# Fitting a minibinder to a DUF2542 family protein

This site asks for two kinds of chemistry at once. Its helices present a long, oily surface rich in aromatic and methionine side chains, while the adjoining strands and loop offer charges and backbone groups that need polar partners. The target is a DUF2542 family protein from Enterobacterales, possibly just one domain of it.

Target sequence: MDYEMVALSCTTYIMAVWMLLHGIRGAQTGVIVESRKGSPVKDYYYRGNIGFYVNVFFYIVGGTFTVGISTCFLMKGLGYW

The 75-residue binder has two helices joined by a proline-rich loop.

Starting binder sequence: SKELLKEIIKIIIILLLIEQFYQMFEQAKPEPPPPPEPPGEEALIESILTKIEIMIQNIIIFILVMIMEELEKEQ

Backbone model:
Amino acid sequence: MDYEMVALSCTTYIMAVWMLLHGIRGAQTGVIVESRKGSPVKDYYYRGNIGFYVNVFFYIVGGTFTVGISTCFLMKGLGYW
Amino acid sequence: SKELLKEIIKIIIILLLIEQFYQMFEQAKPEPPPPPEPPGEEALIESILTKIEIMIQNIIIFILVMIMEELEKEQ
């Protein structure tokens, strides 16, 4: 068992879960809050704004992609590859 | 040497992971009062690019893992 690979998979899973939960929470509450890089300003996307649906979509897609990558790392660490 | 290169690759992966968690931490910071108007197109484009950057970072990490494994085979 490759412990470094397993640790990597666990770390990337945490990021994936956060992305999915953030998108799902936003869809449930009706608001997505986004940070701008290097700024204390936050942008609020509410239901009815196309930016809300776009952000939810990208969080779900990005999170799902990261789950796929994390699964590949996990399988390699467990010796399946 | 191959041992040094493997350590450099591990450091690069760790730096990419730190960047990803830094972005996650920034989203979790306490919020100022919301602005009265919805964000403009530039803010939306920036938010989309941030998510694309995370996906690209994950692809880079995957490639670095493949390179590290190739180096291990040559030992």
């Amino acid at each position: 068992m490759d412990y470094e690979m397993v640790a990597l998979s666990c770390t990337t899973y945490i990021m994936a879960v956060w992305m999915l939960l953030h998108g799902i929470r936003g869809a449930q509450t009706g608001v997505i809050v986004e940070s701008r890089k290097g700024s204390p300003v936050k942008d609020y996307y509410y239901r009815g704004n196309i930016g809300f649906y776009v952000n939810v979509f990208f969080y779900i897609v990005g999170g799902t992609f990261t789950v796929g990558i994390s699964t590949c790392f996990l399988m390699k660490g467990l010796g399946y590859w | 040497s191959k041992e040094l290169l493997k350590e450099i690759i591990k450091i690069i992966i760790i730096l990419l992971l730190i960047e990803q968690f830094y972005q996650m931490f920034e989203q979790a910071k306490p919020e100022p009062p919301p602005p009265p108007e919805p964000p403009g197109e530039e803010a939306l484009i920036e938010s989309i690019l941030t998510k694309i950057e995370i996906m690209i970072q994950n692809i880079i990490i995957f490639i670095l893992v493949m390179i590290m494994e190739e180096l291990e085979k040559e030992q």

All structures and binding effects here come from computation rather than measurement. Each step makes one or two substitutions in the parent, the best binder so far, and is compared with it.

## The aromatic patch and the binder's loop

Can I48V be regarded as beneficial for engaging the target? No, it is predicted to be inconsequential. In the binder's second helix, isoleucine rests against the target's V54 and F58. Valine, one carbon smaller, keeps only F58, at no evident cost. The parent stays as it is.

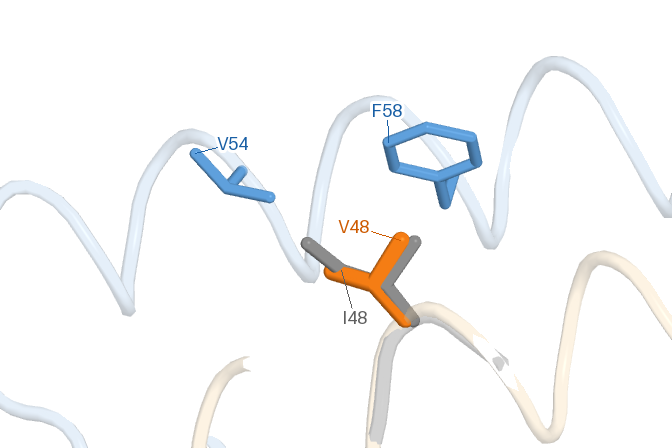
I48V beside the target's V54 and F58, with the old side chain gray, the new one orange and target residues blue. Each close-up shows one of several predicted models, with close polar atoms joined by dashes; the text follows the consensus of the predictions, so the two can differ.

Does binding survive E26Q intact? Yes, predicted binding is about the same. This first-helix residue hydrogen-bonds to the target's S35 and K42 through its backbone, which glutamine does equally well. The binder's Q27 gains a bond to S35, but the substitution is not kept.

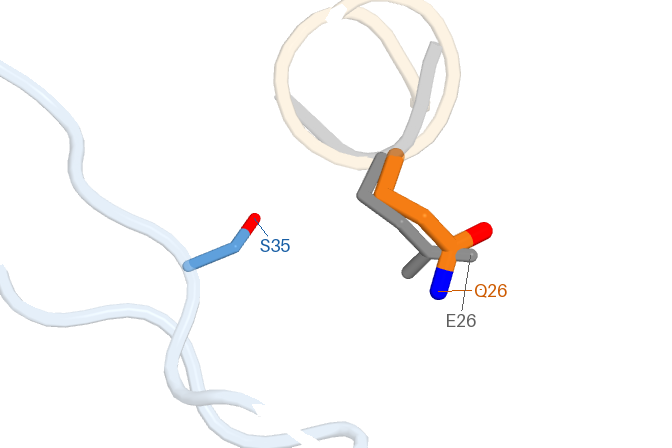
E26Q with the target's S35.

Does K51P leave the binder's affinity intact? No, computed affinity actually increases. In the second helix, lysine forms a salt bridge with the target's E34, hydrogen-bonds to N55 and lies against F58 and Y59. Proline keeps only the aromatic contacts, and the binder's loop shifts against the target's Y44. Since proline usually strains a helix, the gain is surprising; perhaps a compact nonpolar ring suits this patch better than a long, charged chain. K51P enters the parent.

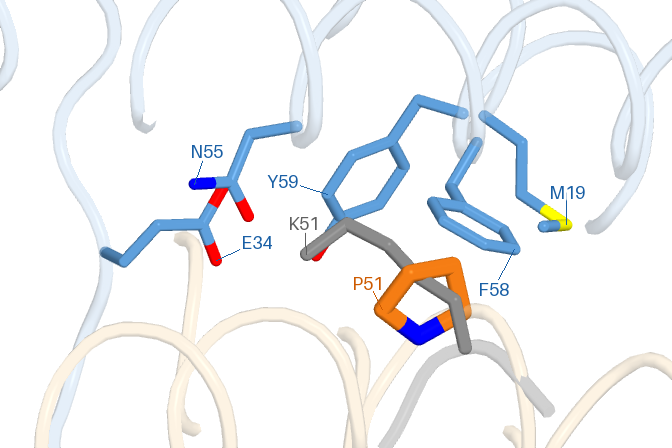
K51P among the target's E34, N55, F58 and Y59.

Is I48V beneficial now that the binder has P51? No, the modelled effect is again negligible. Isoleucine in this parent touches the target's F58, whereas valine touches V54. Either branched, oily side chain seems adequate, and I48 stays.

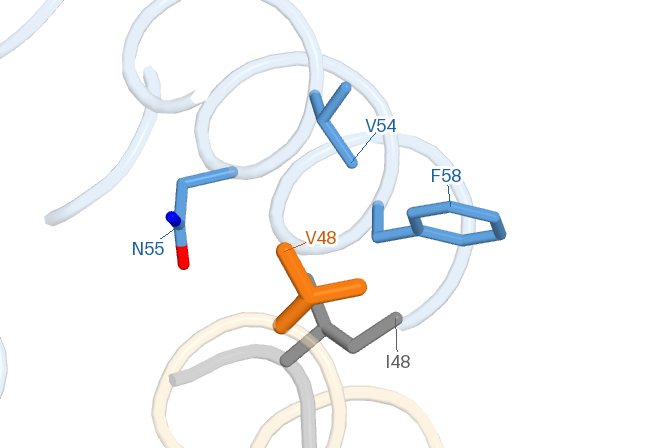
I48V near the target's V54, N55 and F58.

Does binding come through E31P+T50Q intact? No, it is predicted to weaken. Proline in the loop and glutamine in the second helix only graze the target, as their predecessors do. Farther away, the binder's F21 loses its hold on the target's I14 and M15. That may account for the decline, but neither substitution can be singled out, and both are dropped.

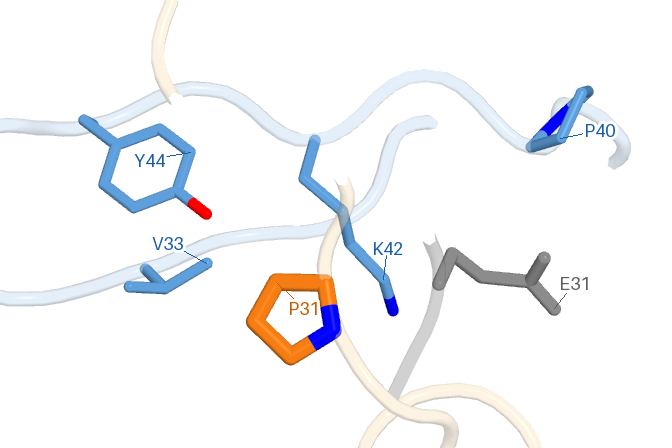
E31P near the target's V33, K42 and Y44.

Does P32E+E41P leave affinity unchanged? No, predicted affinity rises. In the loop, P32 has no lasting contact, while glutamate reaches the target's P40. The binder's E31 also gains a hydrogen bond to the target's Y44 as nearby prolines let go of it. Position 41, early in the second helix, stays clear of the target either way. The loop may be better seated, though the credit cannot be divided. Both substitutions join the parent.

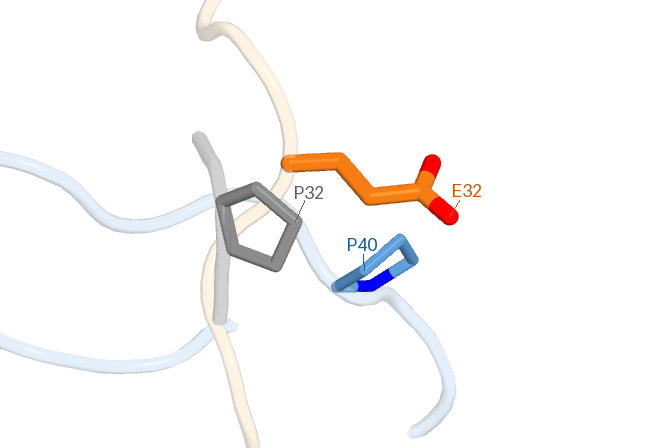
P32E with the target's P40.

## Along the binder's second helix

Can M66E be counted as beneficial? Yes, the predictions favor it. Methionine makes no consistent contact in this parent, but glutamate forms a salt bridge with the target's K76. Replacing an idle oily group with a complementary charge at the edge of the site plausibly explains the gain. M66E is carried forward.

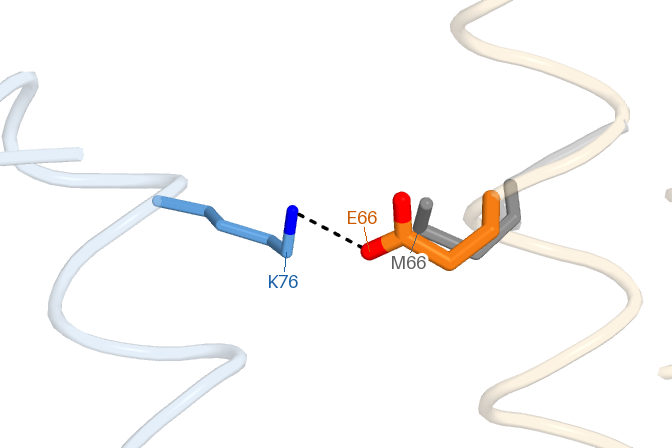
M66E with the target's K76.

Does binding survive M55L intact? No, computed binding weakens. Methionine, midway along the helix, lies against the target's G62 and F65, while leucine retains only F65. Glycine leaves a hollow in a helical surface, which a slender, flexible chain probably enters more easily than a branched one. The parent keeps M55.

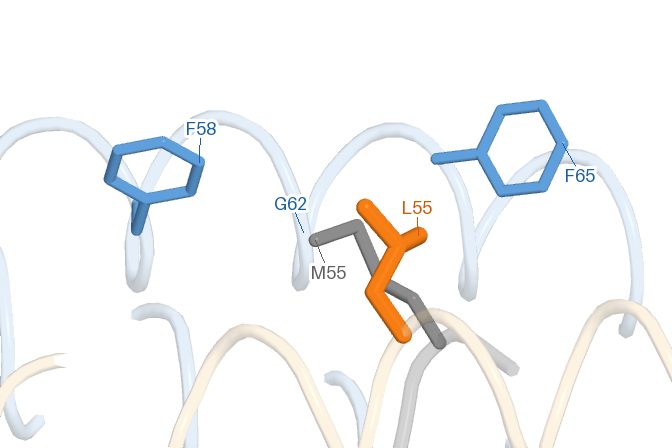
M55L beside the target's F58, G62 and F65.

Does T50D+M55F leave affinity intact? No, predicted affinity drops sharply. Threonine only brushes the target's Y59, whereas aspartate brings a negative charge close to the target's E34. Phenylalanine, like leucine, holds F65 but misses G62. The binder's K29 also loses its bonds to the backbone of the target's R36 and S39. Repulsion and poor fit may both contribute, and the pair is discarded.

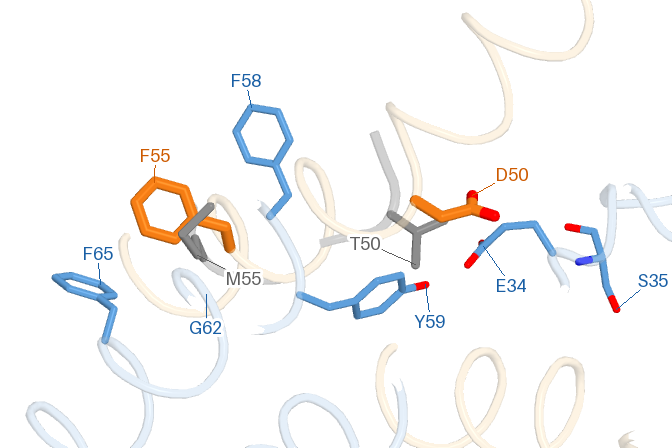
T50D+M55F with the target's E34, Y59, G62 and F65.

## Where the two loops meet

Is P33E+L71I beneficial for engaging the target? Yes, predicted binding improves. Loop residue P33 has no stable partner, while glutamate settles against the target's P40, as the binder's E32 already does. Position 71, late in the second helix, makes no regular contact before or after. The new loop contact is the more visible explanation, but it is not tested alone. The parent takes both substitutions.

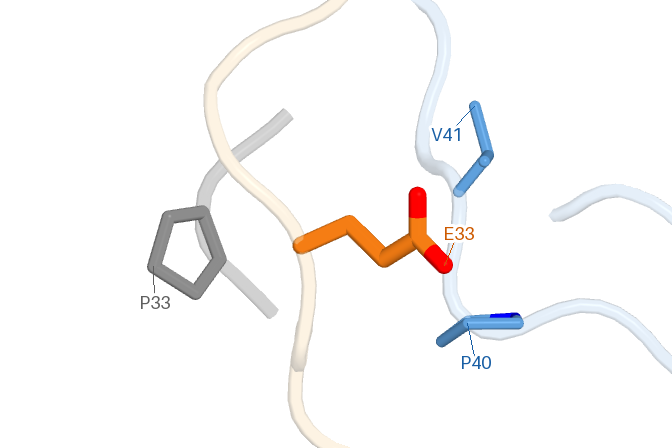
P33E near the target's P40 and V41.

Does binding withstand E33P+P51K? No, it is predicted to weaken greatly. Both positions revert to their starting residues. Proline gives up the target's P40, while lysine regains its salt bridge with E34 and hydrogen bond to N55. Meanwhile the binder's K29 detaches from the backbone of the target's R36 and S39. Restoring an attractive-looking salt bridge is thus no guarantee of a better predicted interface. E33 and P51 remain.

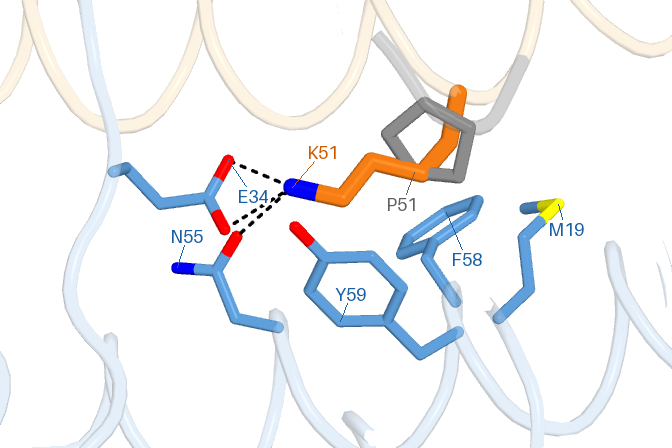
P51K among the target's E34, N55, F58 and Y59.

Does K29Y preserve affinity? No, modelled affinity falls. From the binder's loop, lysine hydrogen-bonds to the backbone of the target's R36 and S39. Tyrosine keeps only the bond from its own backbone to the target's K42, and the binder's E32 slips off P40. Lysine's flexible reach and ammonium tip seem suited to gathering backbone carbonyls, which a rigid ring does less readily. K29 stays.

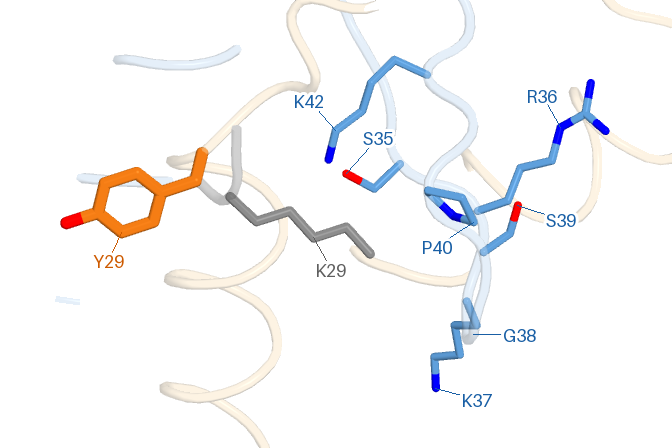
K29Y beside the target's R36, S39, P40 and K42.

## The helical faces and the adjoining loop

Can I18L be regarded as beneficial? No, it makes little predicted difference. This first-helix position has no sustained contact with the target as either residue, so exchanging similar oily side chains leaves little to detect. The parent is unchanged.

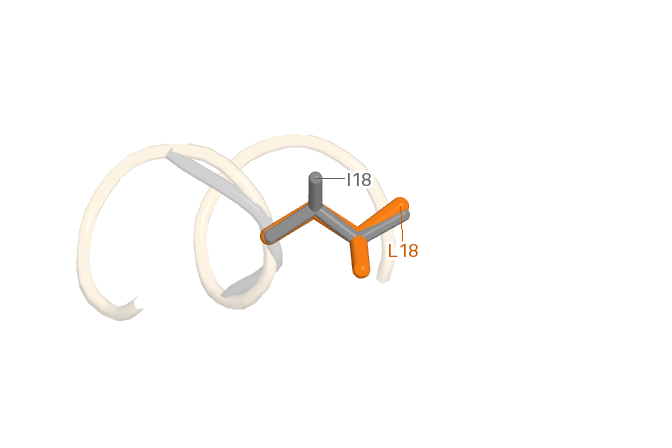
I18L, with no target residue close enough to be drawn.

Does binding survive T50I+I54Q intact? No, computed binding becomes much weaker. Both positions lie in the second helix. Isoleucine at 50 presses on the target's S35, where threonine only skims Y59. Glutamine at 54 still meets the target's M19, but puts a polar amide against an oily partner. The binder's E26 and K29 lose bonds to the target's S35 and R36, respectively. Crowding, mismatched polarity or both may be responsible, and neither substitution is kept.

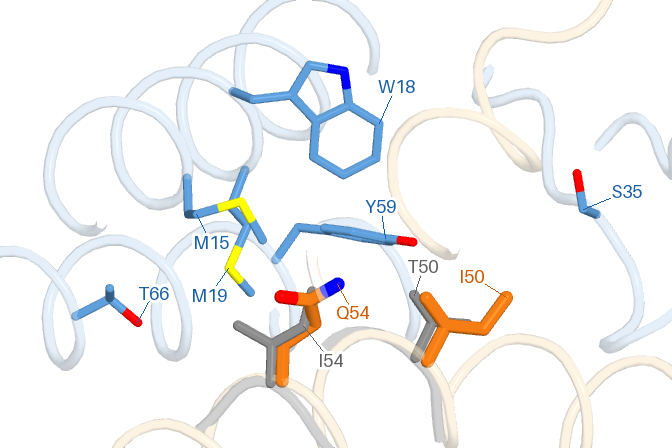
T50I+I54Q with the target's M19, S35 and Y59.

Does I59V leave affinity intact? Yes, predicted affinity holds about level. Both residues reach from the second helix to the target's F65, so isoleucine's extra carbon appears dispensable. With nothing gained, the parent retains I59.

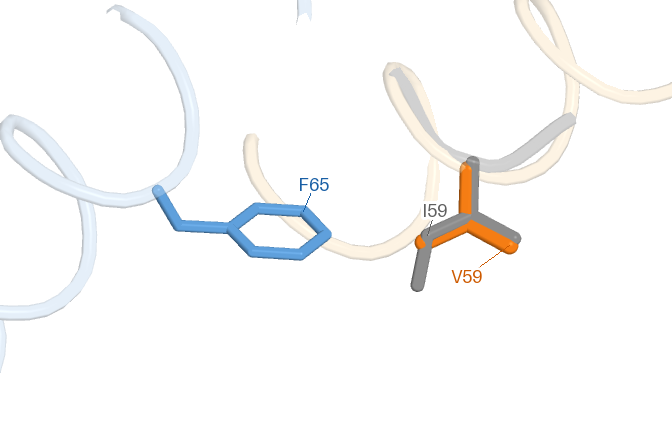
I59V against the target's F65.

Is F21M+T50I of benefit to the binder? No, it is predicted to be strongly detrimental. In the first helix, phenylalanine covers the target's T11, I14 and M15, while methionine scarcely reaches M15. Isoleucine at 50 again meets the target's S35, and the binder's K29 loses its side-chain bonds. Removing the broad ring probably matters, but T50I also appears in another large decline, so the cause is unresolved. The pair is set aside.

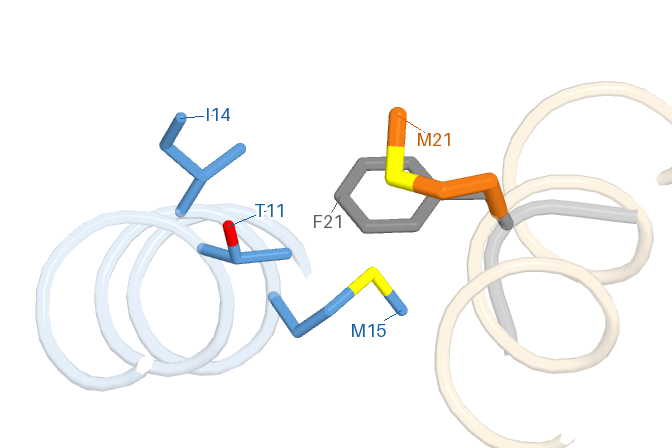
F21M near the target's T11, I14 and M15.

Does binding come through I54F+V65E intact? No, modelled binding weakens markedly. In the second helix, phenylalanine extends the contact at 54 from the target's M19 to M15 and W18. Glutamate at 65 trades valine's contact with the target's F73 for L8, keeping M5 but placing a charge among oily groups. The binder's N58 loses its bond to the target's T66, and K29 again loses its side-chain bonds. Added bulk and the cost of burying a charge are both plausible causes. The parent stands.

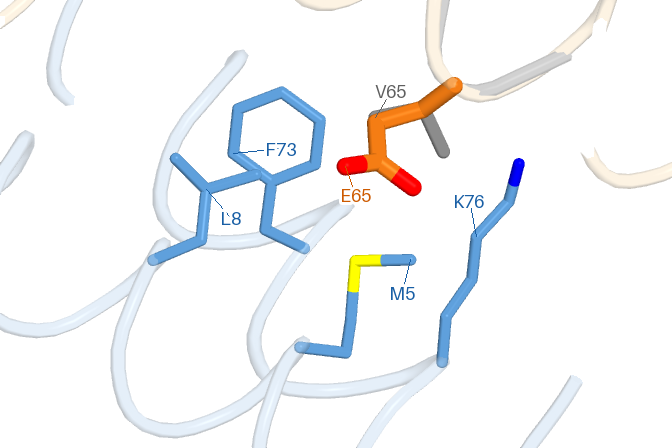
V65E among the target's M5, L8, F73 and K76.

Does K29M+E46W leave affinity intact? No, predicted affinity falls steeply. Methionine has no donor to replace lysine's bonds to the backbone of the target's R36 and S39. Tryptophan in the second helix, like the glutamate it replaces, only grazes the target's R36. The binder's E32 and E33 both leave the target's P40, and E31 loses its bond to Y44. This fits an anchoring role for lysine, although E46W may contribute. Neither substitution is adopted.

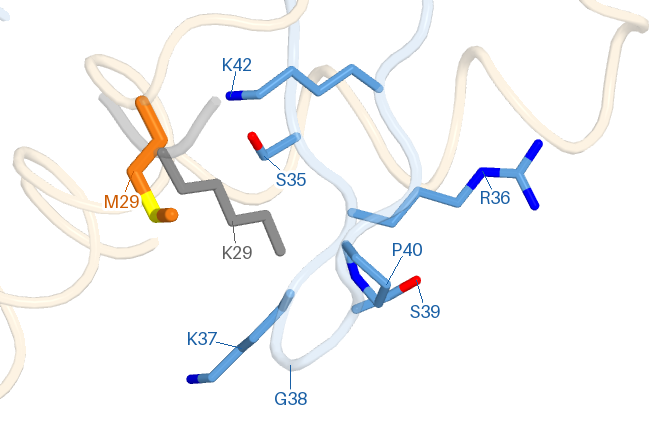
K29M beside the target's R36, S39, P40 and K42.

## What this target asks of a binder

The best design carries P32E+P33E+E41P+K51P+M66E+L71I. It is predicted to bind far better than the starting design, and its interface is modelled with confidence.

Final binder sequence: SKELLKEIIKIIIILLLIEQFYQMFEQAKPEEEPPPEPPGPEALIESILTPIEIMIQNIIIFILVEIMEEIEKEQ

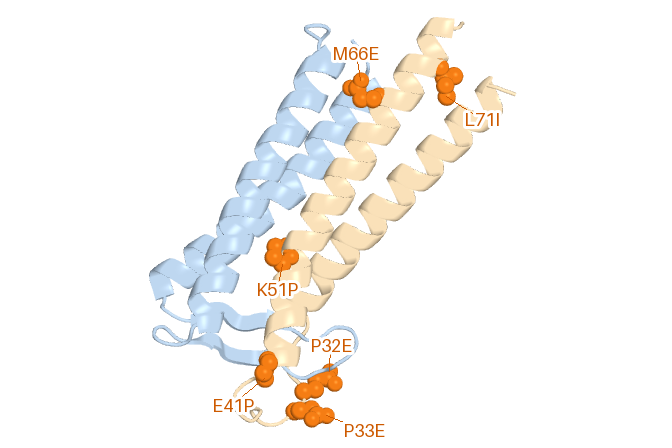
The whole final complex, with the target pale blue, the binder pale orange and side chains that differ from the start as orange spheres.

On the target's helices, the predictions favor well-fitted nonpolar side chains: flexible methionine at binder position 55 over G62 and F65, and compact proline at 51 against F58 and Y59. Isoleucine and valine serve about equally at 48 and 59. The binder's F21, I54 and V65 also look worth retaining, though they are only changed in pairs. Its L17, M24, I61 and F62 complete the oily face but go untested.

In the polar regions, the predictions favor lysine at binder position 29 to bond with the target's loop backbone, and glutamate at 66 opposite the target's K76. Glutamates at 32 and 33, beside the target's P40, each arrive in a favorable pair. The binder's Q27, S47 and N58 supply further hydrogen bonds, also untested.

The predictions argue against losing the lysine at 29, returning lysine to 51, or putting a branched or aromatic residue at 55. With less certainty, they discourage a charge at 65, added bulk or polarity at 54, and a larger or acidic replacement for the binder's T50, close to the target's E34 and S35.